# Side-chain choices in a minibinder for an AIG2-like domain

The binder covers a surface of the gamma-glutamylcyclotransferase AIG2-like domain-containing protein where helices, strands and loops bring together hydrophobic, aromatic and acidic side chains. The binder itself has 64 residues and faces this surface with two helices.

Target sequence: MTQSQSFTILLFSYGTLQDKAVQLANFGRELTGQADQMIGYKQSYVEITDPQVLAESGKTHHPIISPSADLNDTVSGAVYQITPQELAAADAYEVSDYKRIAVGLASGLTAWVYVEA

Starting binder: NKTLSEEQFEAAVELFIAFLTLYIRLGKSIRRNGGSKKGERLLRRYRTRAIAFYEKIIAFLASQ

Modelled complex:
């Protein structure tokens, strides 16, 4: 049995790939993650301003990240060890809106992350 | 494994409802308040995710 250890790819998520339901639906398993931060990035938001939508959703913003000149700016999230097949599933989940880039994390790890294309 | 597939089905249903709801709500907001490039892209993303989870639901049901 190879717990193989195929879990050699690091993926950082600041968004919905952190949700257990999203993980189950796309990967067939819940992922174990470790909290971490992208350094030199900042979040911004798409604002939802319709009061009825706000009352029903409980959310006013949807996060978008971009590079920051201030290295003290960070984006919090979690890093996961995944397989090549799971990376392909994550690509499919993000396909038309994001590109995948490699970034350095506060922990010293290098991981893939999805940013706006 | 059928047990694992049932968990995936239930998660897909939950996510379908969530993204469809967000699609409807954001669509209403755009119609009332005007759109933006970011808002229109988010609307398309919600639609695409809802469709993808719907397809998973249908695939599971067809396999029963």
């Amino acid at each position: 049995m190879t717990q193989s250890q195929s879990f050699t790819i690091l993926l950082f998520s600041y968004g919905t790939l952190q949700d257990k339901a999203v993980q189950l639906a796309n990967f067939g398993r819940e992922l174990t993650g470790q909290a971490d931060q992208m350094i030199g990035y900042k979040q911004s938001y798409v604002e939802i301003t319709d009061p009825q939508v706000l009352a029903e959703s409980g959310k006013t913003h949807h996060p978008i990240i971009s590079p920051s000149a201030d290295l003290n700016d960070t984006v919090s999230g979690a890093v996961y060890q995944i397989t090549p097949q799971e990376l392909a599933a994550a690509d499919a989940y993000e396909v038309s809106d994001y590109k995948r880039i490699a970034v350095g994390l506060a922990s010293g790890l290098t991981a893939w992350v999805y940013v706006e294309a | 494994n059928k047990t694992l597939s049932e968990e995936q089905f239930e998660a897909a249903v939950e996510l379908f409802i969530a993204f469809l709801t967000l699609y409807i709500r954001l669509g209403k907001s755009i119609r009332r308040n005007g759109g933006s490039k970011k808002g229109e892209r988010l609307l398309r993303r919600y639609r695409t995710r809802a469709i993808a989870f719907y397809e998973k639901i249908i695939a599971f049901l067809a396999s029963q």

All structures and binding effects described here are computed, and none has been measured. Each mutant is compared with the parent sequence, meaning the best design up to that point. Residues belong to the binder unless they are identified as the target's.

## Arg45→His

Can histidine stand in for arginine on helix 2? Arg45→His is predicted to be harmful, so Arg45 stays. The arginine lies against target Tyr98 and hydrogen-bonds to it. Histidine may be too short to do both, but the mutant cannot be placed reliably on the target, so its contacts are unknown.

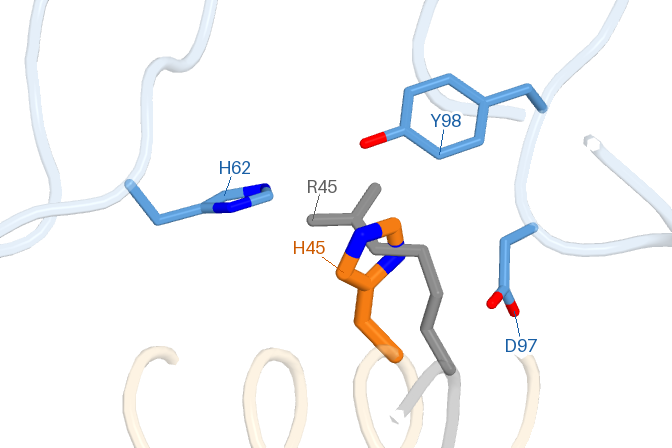
Arg45→His is shown with target His62, Asp97 and Tyr98, with the old side chain in gray, the new one in orange and target residues in blue. These views use one predicted model apiece and draw its polar contacts as dashes; the text follows the consensus of the predictions, so the two can differ.

## Phe53→Leu

What happens when an aromatic ring gives way to a branched side chain? Phe53→Leu is expected to hurt binding and is set aside. Phe53, on helix 2, rests against target Ala25 and Tyr93. The mutant's position is uncertain, but leucine may cover this patch less fully than a broad ring.

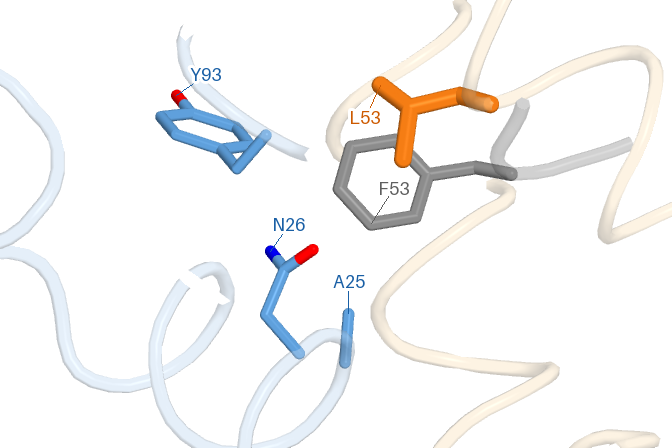
Phe53→Leu appears with target Ala25, Asn26 and Tyr93.

## Leu4→Lys

Does a positive charge near the start of helix 1 matter? Leu4→Lys is predicted to be harmless but no improvement, and the parent sequence stands. Leucine has no consistent contact with the target, and lysine only grazes target Gly28, which suggests that neither adds much directly.

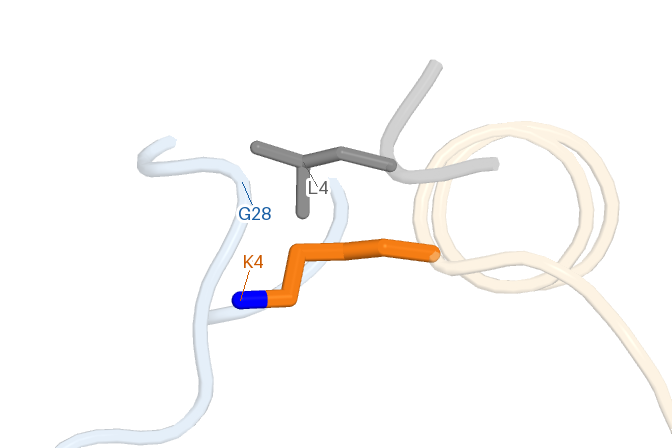
Leu4→Lys is drawn with target Gly28.

## Gly39→Glu

What comes of giving position 39 a side chain? Gly39→Glu is predicted to boost binding and enters the parent sequence. Glycine, on helix 2, scarcely reaches target Val46, whereas glutamate lies against target Val46 and Glu47. Elsewhere, Leu22 gains contact with target Ser57. Two glutamates would not attract each other, so the benefit may come from added packing or from replacing glycine, which tends to destabilize helices.

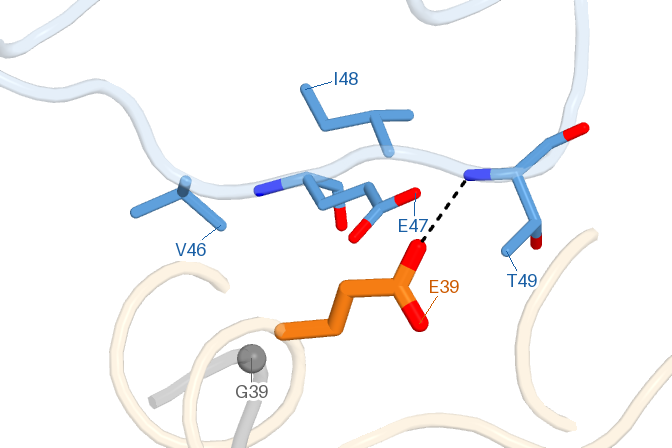
Gly39→Glu is shown with target Val46, Glu47, Ile48 and Thr49.

## Gln8→Tyr

How does a ring compare with an amide on helix 1? The Gln8→Tyr mutant is a poorer predicted binder, and Gln8 remains. Glutamine hydrogen-bonds to the backbone of target Leu24 and touches target Gly28. Tyrosine instead leans on target Ala25, which apparently does not make up for those losses.

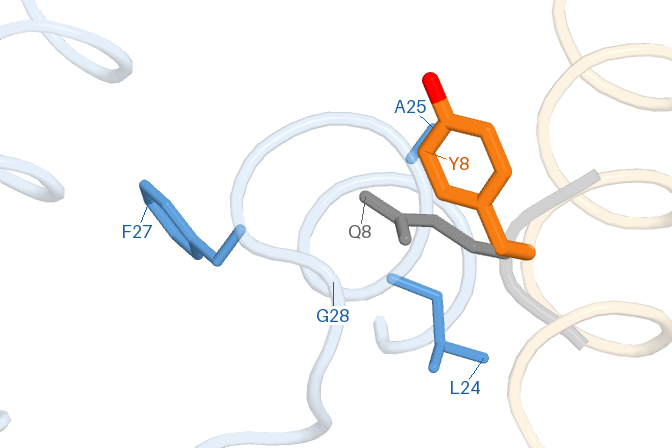
Gln8→Tyr appears with target Leu24, Ala25, Phe27 and Gly28.

## Leu26→Tyr

What does a larger side chain do at position 26? Leu26→Tyr is predicted to diminish binding and is dropped. Leucine, on helix 1, meets target Val53. Tyrosine keeps that contact and adds target Ile48, but Leu22 loses touch with target Ser57. The ring may gain its own contact at the expense of the fit one helical turn away.

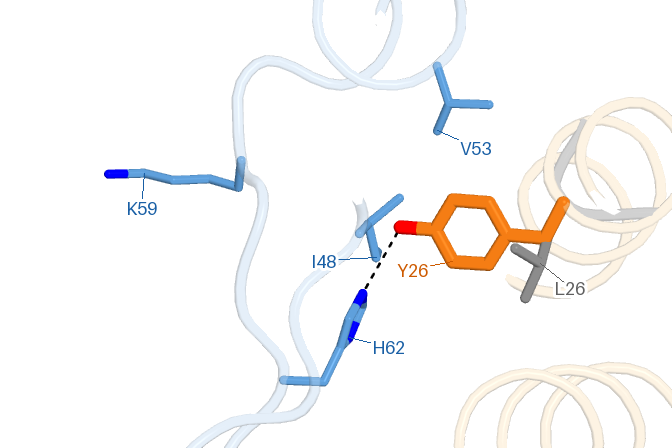
Leu26→Tyr is drawn with target Ile48, Val53, Lys59 and His62.

## Phe53→Leu with Glu39 in place

How does leucine fare now that the parent sequence carries Glu39? The Phe53→Leu mutant is again predicted to bind more weakly, so Phe53 stays. Its ring contacts target Ala25 and Tyr93, while the mutant again has no dependable placement. Agreement across both backgrounds suggests that the ring suits this patch better.

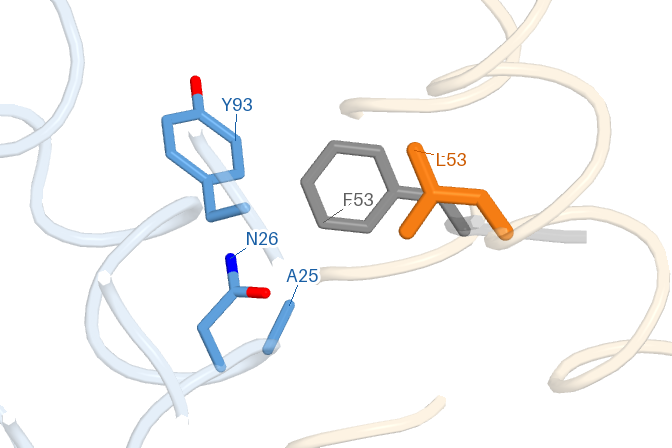
Phe53→Leu is shown with target Ala25, Asn26 and Tyr93.

## Arg41→Asn

What if a short, neutral side chain replaces this helix 2 arginine? Arg41→Asn leaves predicted binding about the same and is not carried forward. Arginine forms a salt bridge with target Glu116, while asparagine merely brushes target Asp97. The bridge seems to offer little net benefit, as is common when water competes for charged groups.

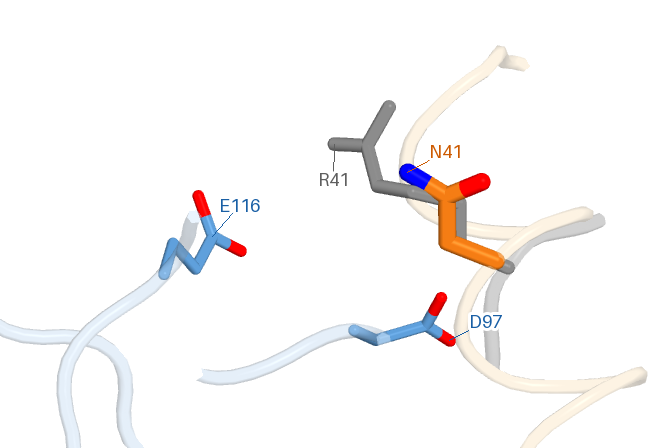
Arg41→Asn appears with target Asp97 and Glu116.

## Arg41→Tyr

And what of tyrosine at the same position? Arg41→Tyr is predicted to be harmful, and arginine is retained. Tyrosine exchanges the salt bridge for a hydrogen bond to target Tyr98 and packing against target Tyr98 and Glu116. These contacts do not explain the decline. Asparagine also gives up the bridge, so the cost may lie in accommodating a rigid ring.

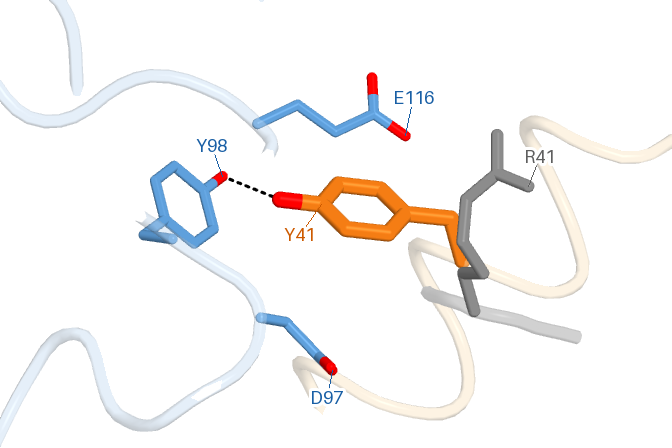
Arg41→Tyr is drawn with target Asp97, Tyr98 and Glu116.

## Leu42→Phe

How does a bigger hydrophobic residue suit position 42? Leu42→Phe is predicted to diminish binding sharply, so leucine stays. Leu42 sits on helix 2 against Val46 in a target strand. No trustworthy arrangement emerges for the mutant, though one possibility is that phenylalanine is too bulky for the space between helix and strand.

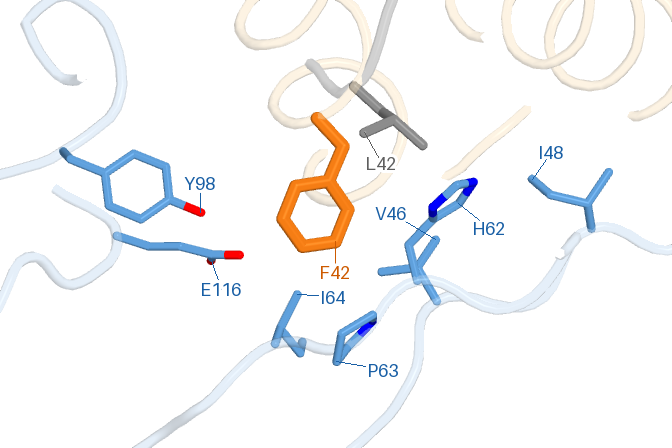
Leu42→Phe is shown with target residues including Val46, Ile48, His62 and Ile64.

## Ala18→Lys

What does a long, basic side chain do midway along helix 1? Ala18→Lys is expected to help and joins the parent sequence. Alanine makes no lasting contact, while lysine just reaches target Asp19, Glu56 and Thr60. These contacts are faint, but two of the partners are acidic, so charge attraction is a plausible reason.

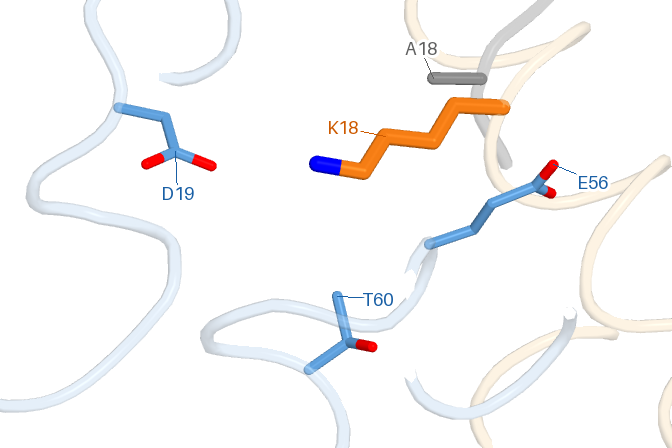
Ala18→Lys appears with target Asp19, Glu56 and Thr60.

## Glu7→Trp

How does tryptophan compare with glutamate early in helix 1? Glu7→Trp gives a poorer predicted binder and is discarded. Glutamate lies against target Leu24, but tryptophan finds no stable partner. Elsewhere, Arg41 gains contact with target Asp97, Thr48 meets target Val95, and Arg49 hydrogen-bonds to the backbone of target Tyr93. The lost contact and a large ring left without a partner may outweigh these gains.

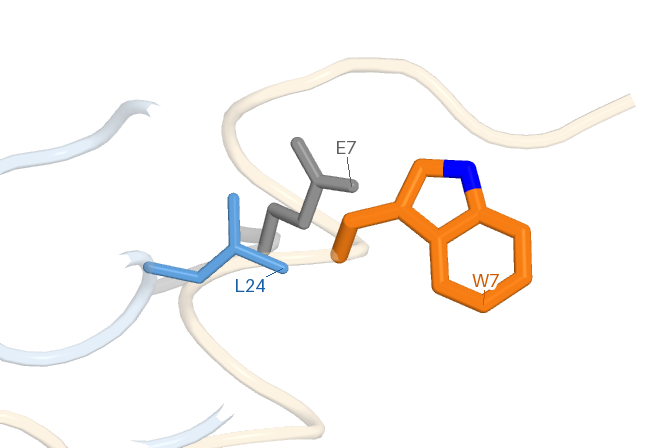
Glu7→Trp is drawn with target Leu24.

## Ala52→Leu

What follows from enlarging the residue beside Phe53? The Ala52→Leu mutant is predicted to bind more tightly and becomes the parent sequence. Alanine has no regular contact, whereas leucine settles against target Ala92 and Tyr93, probably extending the hydrophobic patch. New contacts also link Gln8 to target Ala25, Arg41 to target Asp97, and Thr48 to target Val95.

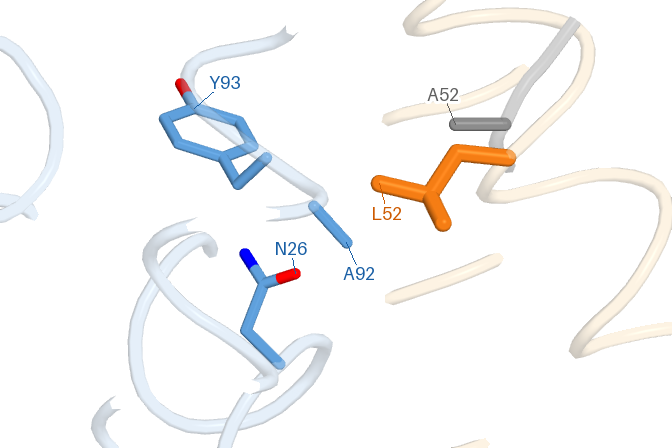
Ala52→Leu is shown with target Asn26, Ala92 and Tyr93.

## Leu4→Ala

Does shortening the side chain at position 4 make a difference? Leu4→Ala is predicted to be helpful and is carried forward. Both residues only skim target Gly28, so local contacts do not explain the gain. Farther along, Thr21 now meets target Glu56 and Arg25 hydrogen-bonds to the backbone of target Gln52, suggesting a subtle shift of helix 1.

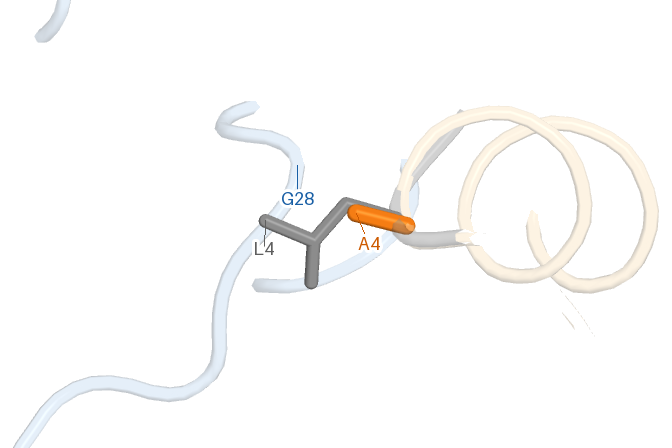
Leu4→Ala appears with target Gly28.

## Thr48→Ser

What is the effect of removing a methyl group on helix 2? Thr48→Ser is expected neither to help nor to hurt, and Thr48 stays. Neither residue holds a persistent contact with the target in this comparison, which fits a minor role for the methyl group.

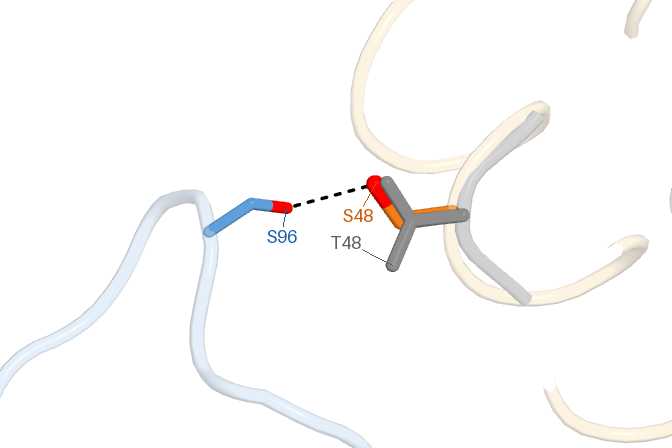
Thr48→Ser is drawn with target Ser96.

## Lys38→Thr

Can threonine take the place of lysine early in helix 2? Lys38→Thr is predicted to be roughly neutral, so the parent sequence is unchanged. Both side chains touch target Val46, but only lysine forms a salt bridge with target Glu116. As at position 41, that bridge appears dispensable on its own.

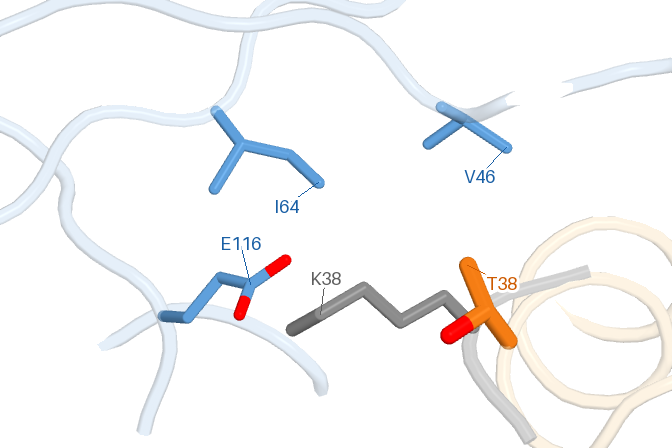
Lys38→Thr is shown with target Val46, Ile64 and Glu116.

## Leu4→Ala + Ala18→Lys + Gly39→Glu + Ala52→Leu

The best design in the series carries these four substitutions. It is a far better predicted binder than the starting sequence, and its interface is modelled with confidence.

Final binder: NKTASEEQFEAAVELFIKFLTLYIRLGKSIRRNGGSKKEERLLRRYRTRAILFYEKIIAFLASQ

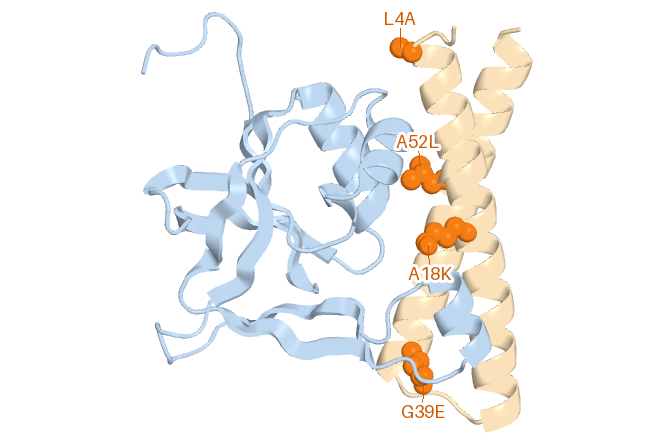
The final complex shows the target in pale blue and the binder in pale orange, with side chains that differ from the start as orange spheres.

## What the predictions favor for this target

On helix 2, the predictions favor hydrophobic side chains of well-matched size. Leu42 fits against target Ile48 and His62 in the final model, while Leu52 and Phe53 share target Tyr93. Between them, the long, basic Arg45 and Arg49 form salt bridges with target Glu94 and hydrogen-bond to target Tyr98 and Tyr93, respectively. Tyr46 hydrogen-bonds to target His62, and glutamate is preferred to glycine at position 39.

On helix 1, they favor a small alanine at position 4, an amide at position 8 that can hydrogen-bond to the target backbone, and lysine at position 18, which reaches the backbone of target Glu56 in the final model. Leu22, Arg25 and Leu26 cover the target helix bearing Val53 and Glu56. The roles of Leu22, Arg25, Tyr46 and Arg49 rest on modelled contacts alone, since none is varied.

The predictions disfavor the aromatic replacements tried at positions 7, 8, 26, 41 and especially 42, along with histidine at 45 and leucine at 53. They tolerate lysine at 4, threonine at 38, asparagine at 41 and serine at 48, each as a single substitution.